Side-chain changes in a minibinder against a Flaviflexus glyoxalase-family protein

Target sequence: MQLIPILVVEDDNAALDFYTKVFQADIKKVHRNTTQISVQGYAIAIRKADDRDACSDEHGIILLIETAAPDVLAEAAIKHGAEKITDVDDHETGIRAGRIRDPFGFQWILSTPAPL

Starting binder sequence: SLILYFLVNTPTTLFAVRVRFERRGGGIVVYVEHEEDDPPTPEQLRLMQEVKRMFEEIVRRAQ

The two are predicted to dock like this:
Amino acid sequence: MQLIPILVVEDDNAALDFYTKVFQADIKKVHRNTTQISVQGYAIAIRKADDRDACSDEHGIILLIETAAPDVLAEAAIKHGAEKITDVDDHETGIRAGRIRDPFGFQWILSTPAPL
Amino acid sequence: SLILYFLVNTPTTLFAVRVRFERRGGGIVVYVEHEEDDPPTPEQLRLMQEVKRMFEEIVRRAQ
Repeated sequence: MQLIPILVVEDDNAALDFYTKVFQADIKKVHRNTTQISVQGYAIAIRKADDRDACSDEHGIILLIETAAPDVLAEAAIKHGAEKITDVDDHETGIRAGRIRDPFGFQWILSTPAPL
Repeated sequence: SLILYFLVNTPTTLFAVRVRFERRGGGIVVYVEHEEDDPPTPEQLRLMQEVKRMFEEIVRRAQ
């Protein structure tokens, strides 16, 4: 049994376009109004809000992407309308990481993999 | 309360659930709801109980 988190958004086509362009996401499946995508090998799903959904522009969810190129992802995200929360910078642990808020209100930590 | 949405994906079925966490007295109660237009199948009901148990364990460890 796999649980795939669903991001509920007002404009699912705009969200899919953003995640495809910025995170190079691949569309995997479509199930009714929910589109499963792969982001850096991790499954998430995008769903358009309907009358039953509480769509909030403030979020308790923060997602993490491990990438060799956090600066490139952050630059692309900001170019496509994301807000910078924290600059991509070097950290004491040997990782390089930053944080953005996408146009749909979800926050993303963009980080190099943890060193061995 | 906290509300999370998931697709439940198995080799035999794919369906959406809504997981709701509510404070009740001194604890947290976990509700799992079927988020499809069609009624849940018996298999989907069983899987929803598995999802509920998973989140109940997470809540228990956090206390």

The target was a glyoxalase/fosfomycin resistance/dioxygenase domain-containing protein from Flaviflexus, possibly a single domain of it. The first strand of the 63-residue binder paired with the target's N-terminal strand, with backbone hydrogen bonds from binder Tyr5, Leu7 and Asn9 to target Ile6, Ile4 and Gln2, respectively. The binder's helix covered target Met1 and Leu3, while its second strand and a loop lay by target His31 and Arg32.

All structures and binding effects described here were computed, not measured. Each design changed the baseline, meaning the best binder up to that point, and was compared with it.

The first design changed Tyr5 to Phe and Leu7 to Val, and showed reduced binding in the prediction. In the baseline, Tyr5 packed against target Ile6, Val8 and Arg47 and hydrogen-bonded to Asp53, while Leu7 lay against target Ile6, Thr34 and Ala45. The variant could not be placed on the target with confidence. Phe lacks the hydroxyl and Val is shorter than Leu, so either could have contributed.

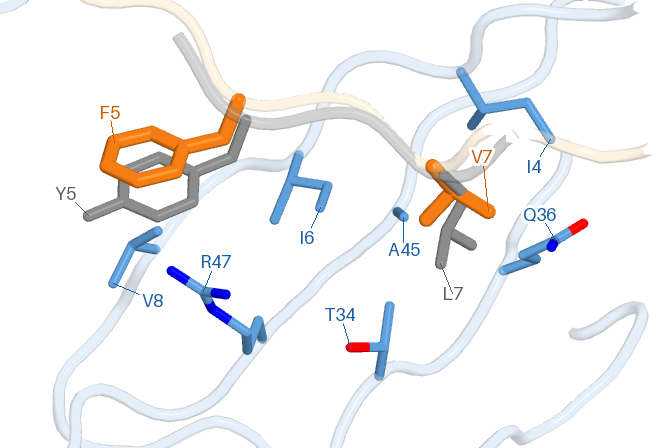
Tyr5 to Phe and Leu7 to Val near target Ile4, Ile6, Val8, Thr34, Ala45 and Arg47, with old side chains in gray, new ones in orange and target residues in blue. Each close-up shows one of several predicted models, with close polar atoms joined by dashes; a bond that most other predictions lack is treated as absent in the text.

With Leu14 changed to Thr and Asp37 to His, the next design looked like a worse binder in the model. Leu14, on the second strand, had packed against target His31, and Asp37, in the loop, had formed a salt bridge with target Arg32. No reliable binding arrangement emerged. A smaller side chain and a lost negative charge were both plausible causes, but their effects could not be separated.

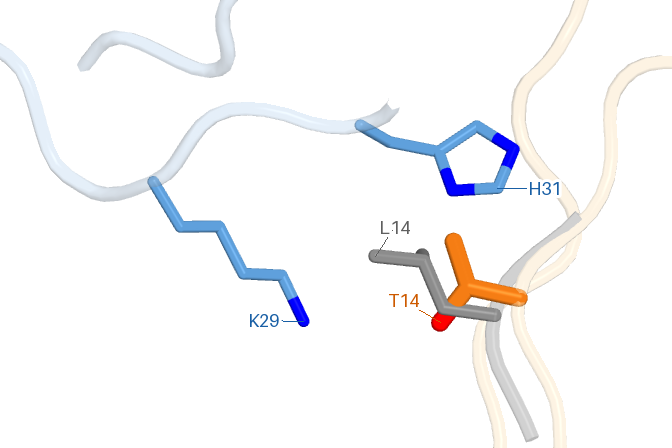
Leu14 to Thr, with target Lys29 and His31.

When Asn9 was changed to Asp, the predicted affinity seemed about the same. Asp9 kept the backbone bond to target Gln2 but exchanged a further hydrogen bond with that residue for a salt bridge to target Lys29. Binder Glu50 also gained contact with target Met1. One polar interaction apparently compensated for the other, and Asn9 stayed.

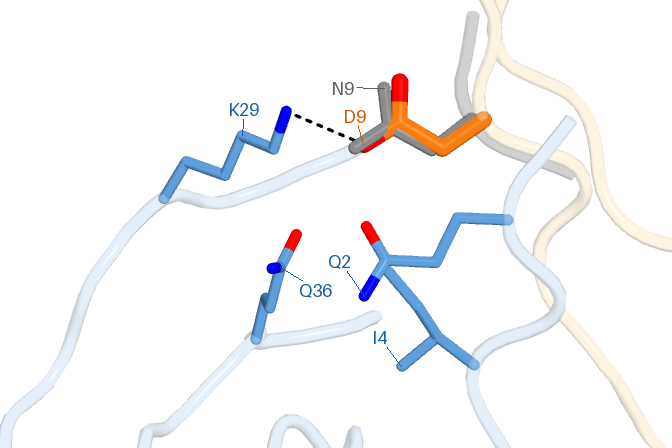
Asn9 to Asp, with target Gln2, Ile4, Lys29 and Gln36.

The Leu7 to Ile variant behaved as a compromised binder in the calculation. The packing of Leu7 against target Ile6, Thr34 and Ala45 gave way to an uncertain placement of the binder. Ile has the same volume as Leu but branches closer to the backbone, suggesting that shape mattered here as well as hydrophobicity.

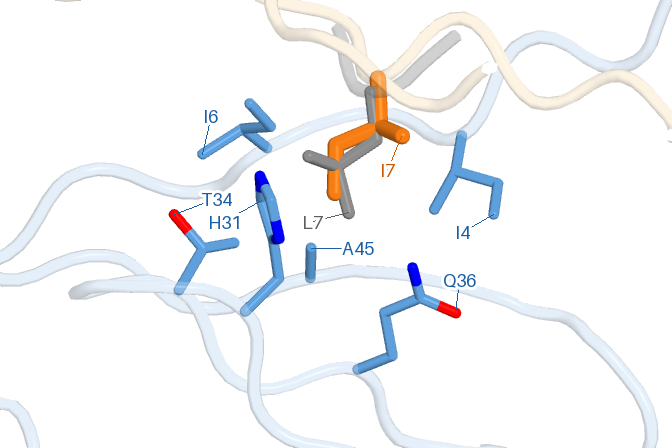
Leu7 to Ile, with target Ile4, Ile6, His31, Thr34, Gln36 and Ala45.

Changing Glu36 to Gln gave a predicted loss of affinity. This loop residue had packed against and hydrogen-bonded to target His31 while forming a salt bridge with target Arg32. The variant yielded no dependable model of the complex. Gln preserves the length and can still hydrogen-bond, so the missing negative charge was the likeliest cause.

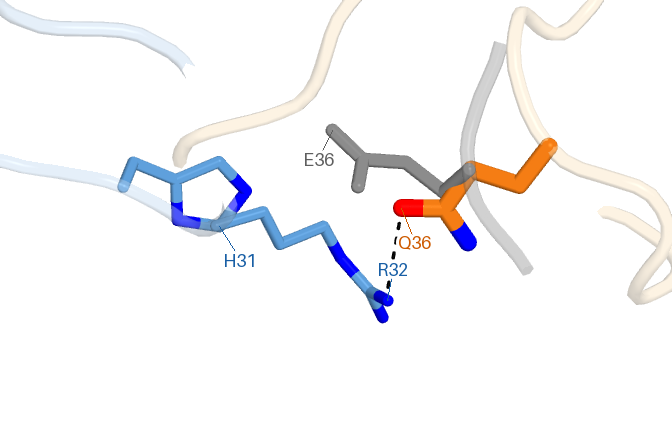
Glu36 to Gln, with target His31 and Arg32.

The design carrying only Leu7 to Val showed greatly reduced predicted binding, and its position on the target was unresolved. Val branches early, like Ile, and is also shorter, so it probably could not fill the space against target Ile6, Thr34 and Ala45. The penalty was larger than when Tyr5 to Phe accompanied it, a difference the structures did not explain.

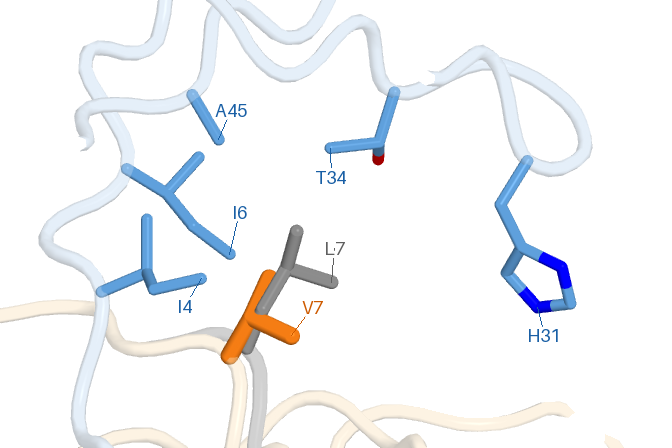
Leu7 to Val, with target Ile4, Ile6, His31, Thr34 and Ala45.

The Asn9 to Glu variant looked like a better binder in the model. Like Asp, Glu kept the backbone bond to target Gln2, gave up the additional hydrogen bond and formed a salt bridge with target Lys29. It also packed against target Ile4, so its extra methylene may explain why it helped where Asp had not. Elsewhere, binder Leu4, Leu7 and Leu47 gained contacts with target Ile61, Ile4 and Met1, respectively. Glu9 was carried forward.

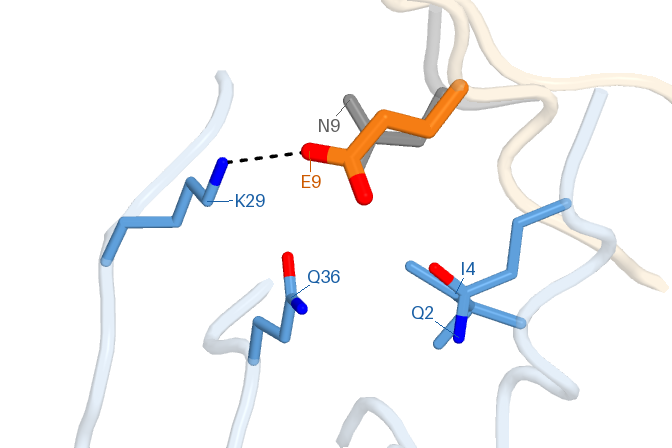
Asn9 to Glu, with target Gln2, Ile4, Lys29 and Gln36.

After Val8 was changed to Ile, the computed affinity appeared higher. Both residues packed against target Met1 and Leu3, so no new partner accounted for the gain. Ile retains the branching that suits a strand, and its additional carbon may have filled this hydrophobic patch more fully. Ile8 joined Glu9 in the baseline.

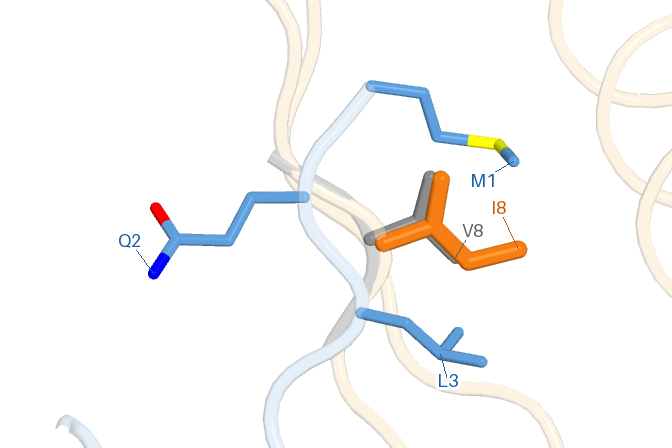
Val8 to Ile, with target Met1, Gln2 and Leu3.

The Leu7 to Gln variant was predicted to behave as a severely compromised binder. Leu7 had rested against target Ile6 and Thr34 in this baseline, whereas the variant could not be positioned reliably. Gln has a similar reach, but burying its polar amide in a largely nonpolar space was probably costly.

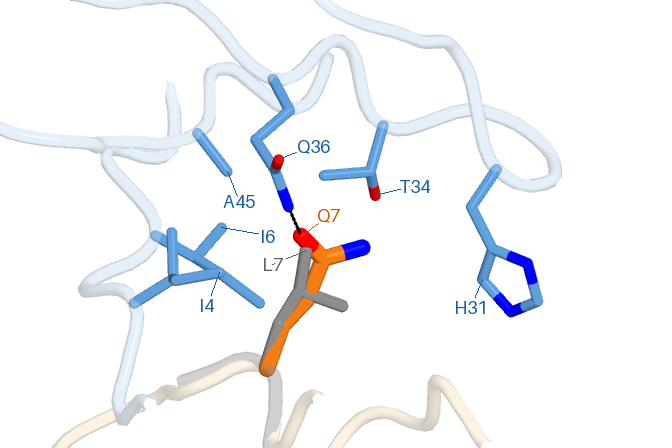
Leu7 to Gln, with target Ile4, Ile6, His31, Thr34, Gln36 and Ala45.

Changing Asp37 to Asn left the predicted affinity roughly level. Despite its salt bridge in the starting model, Asp37 had no persistent target contact in this baseline, and Asn37 only grazed target Arg32. The charge therefore seemed more dispensable than that of neighboring Glu36. Asp37 was retained.

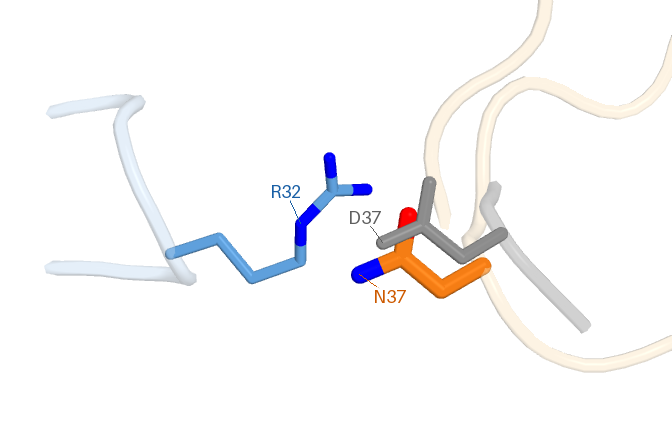
Asp37 to Asn, with target Arg32.

A design changing Glu9 to Val and Thr10 to Asn showed reduced binding in the calculation. Val9 preserved the backbone bond to target Gln2 and the packing against target Ile4, but lost the salt bridge to Lys29. Asn10 only brushed target Met1, against which Thr10 had packed. The result fitted the idea that position 9 benefits from charge and packing together, although neither change was isolated.

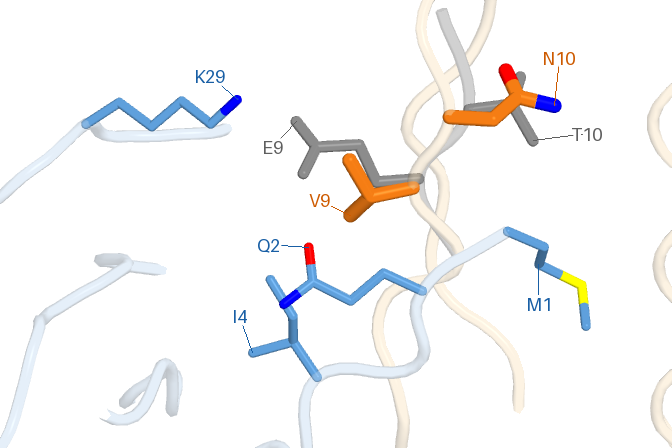
Glu9 to Val and Thr10 to Asn, with target Met1, Gln2, Ile4 and Lys29.

The Ala16 to Asp variant looked like a worse binder in the prediction. Ala16, on the second strand, had made only marginal contact with target Ile6, while Asp16 formed a salt bridge with target Arg47. Binder Glu50 also gained contact with target Met1, and binder Glu35 no longer lay close to the like charge of target Asp53. These seemingly favorable shifts did not explain the loss. Asp is a poor strand former, and removing water from its charge near target Ile6 may have cost more than the bridge returned.

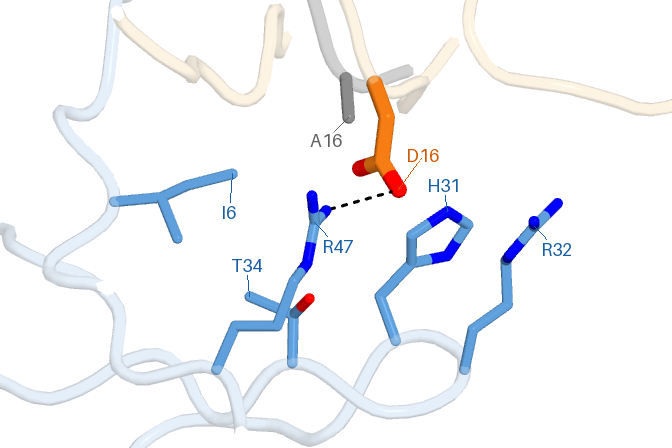
Ala16 to Asp, with target Ile6, His31, Arg32, Thr34 and Arg47.

With Leu2 changed to Ile, the modelled affinity seemed lower. Leu2, near the start of the first strand, had packed against target Gly60, but Ile2 made no lasting contact. Its earlier branch point may have kept it from reaching that loop. A new salt bridge between binder Asp38 and target Arg32 evidently did not make up the difference.

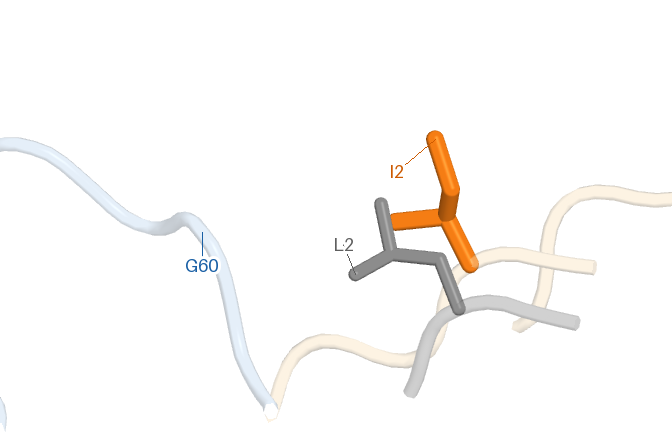
Leu2 to Ile, with target Gly60.

The Leu7 to Trp variant behaved as a far poorer binder in the model. Trp7 kept the backbone bond to target Ile4 and contacted target Ile4, Ile6, His31, Thr34 and Gln36, a broader surface than Leu7 had covered. However, binder Glu36 lost its hydrogen bond to target His31. The bulky ring probably crowded the site and disturbed its neighbors, so wider contact did not amount to a better fit.

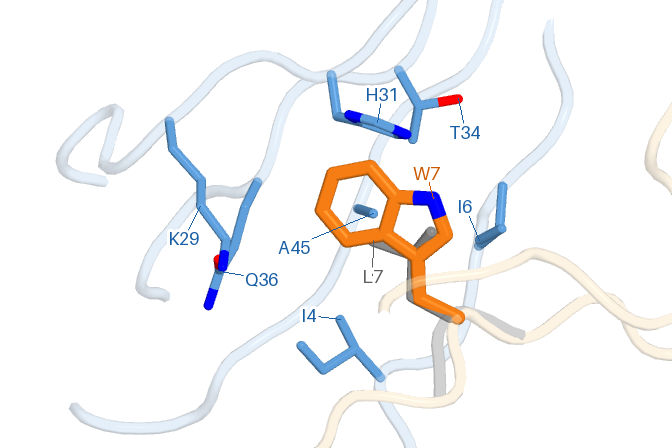
Leu7 to Trp, with target Ile4, Ile6, Lys29, His31, Thr34, Gln36 and Ala45.

Changing Phe15 to Asn gave about equal predicted affinity. Phe15, on the second strand, had scarcely reached target His31, and Asn15 made no sustained target contact. The position apparently contributed little to the interface, and Phe15 remained.

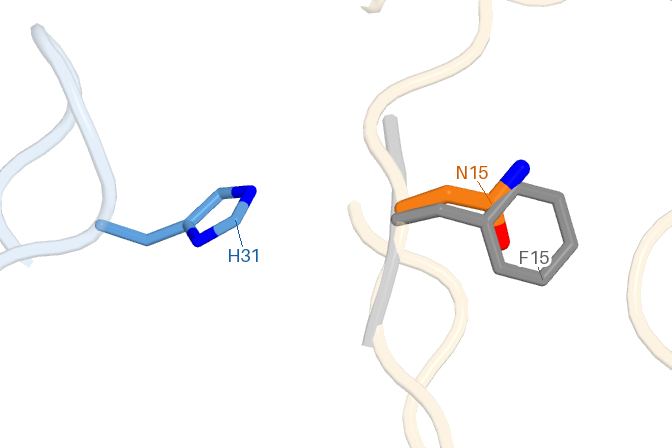
Phe15 to Asn, with target His31.

The design changing Thr10 to Ser and Glu35 to Met showed improved predicted binding. Ser10 gave up the packing of Thr10 against target Met1. In the loop, Glu35 had placed a negative charge close to target Asp53, whereas the neutral Met35 packed against target Arg47 and Asp53. Binder Tyr5 gained packing against target Asp53 and a hydrogen bond to the backbone of target Ala54, and Leu7 regained contact with target Ala45. Replacing repulsion with packing was a plausible explanation, but neither change was tested alone. Both were carried forward.

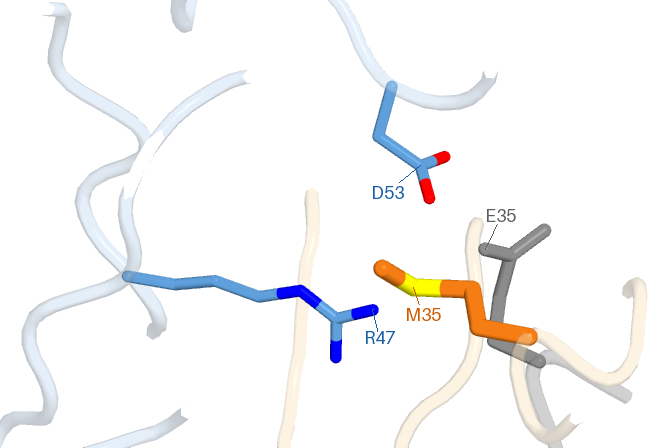
Glu35 to Met, with target Arg47 and Asp53.

The best design overall thus combined Val8 to Ile, Asn9 to Glu, Thr10 to Ser and Glu35 to Met. It was predicted to bind far better than the starting design, with a confidently modelled interface.

Final binder sequence: SLILYFLIESPTTLFAVRVRFERRGGGIVVYVEHMEDDPPTPEQLRLMQEVKRMFEEIVRRAQ

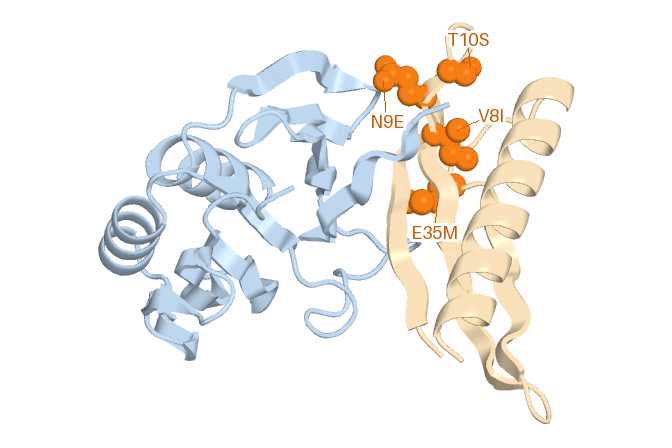
The final complex, with the target in pale blue, the binder in pale orange and side chains that differ from the start as orange spheres.

The predictions favored a binder that paired with the target's N-terminal strand through positions 5, 7 and 9 and fitted its side chains closely on both faces. Position 7 was the most demanding, with Leu preferred against target Ile4, Ile6, Thr34 and Ala45. Position 9 favored Glu, long enough to pack against target Ile4 while pairing with Lys29. Position 8 favored Ile beside target Met1, and position 2 favored Leu over Ile. Tyr5, Phe6, Leu14 and the helix residues covering target Met1 and Leu3 supplied further packing in the final model, although none was varied alone.

In the binder's loop, the predictions favored a negative charge at position 36, beside target His31 and Arg32, and, less certainly, a neutral, flexible side chain at position 35, beside target Asp53. Positions 15 and 37 tolerated Asn. They disfavored Asp at position 16, despite its salt bridge, and above all a shorter, early-branching, polar or oversized replacement for Leu7.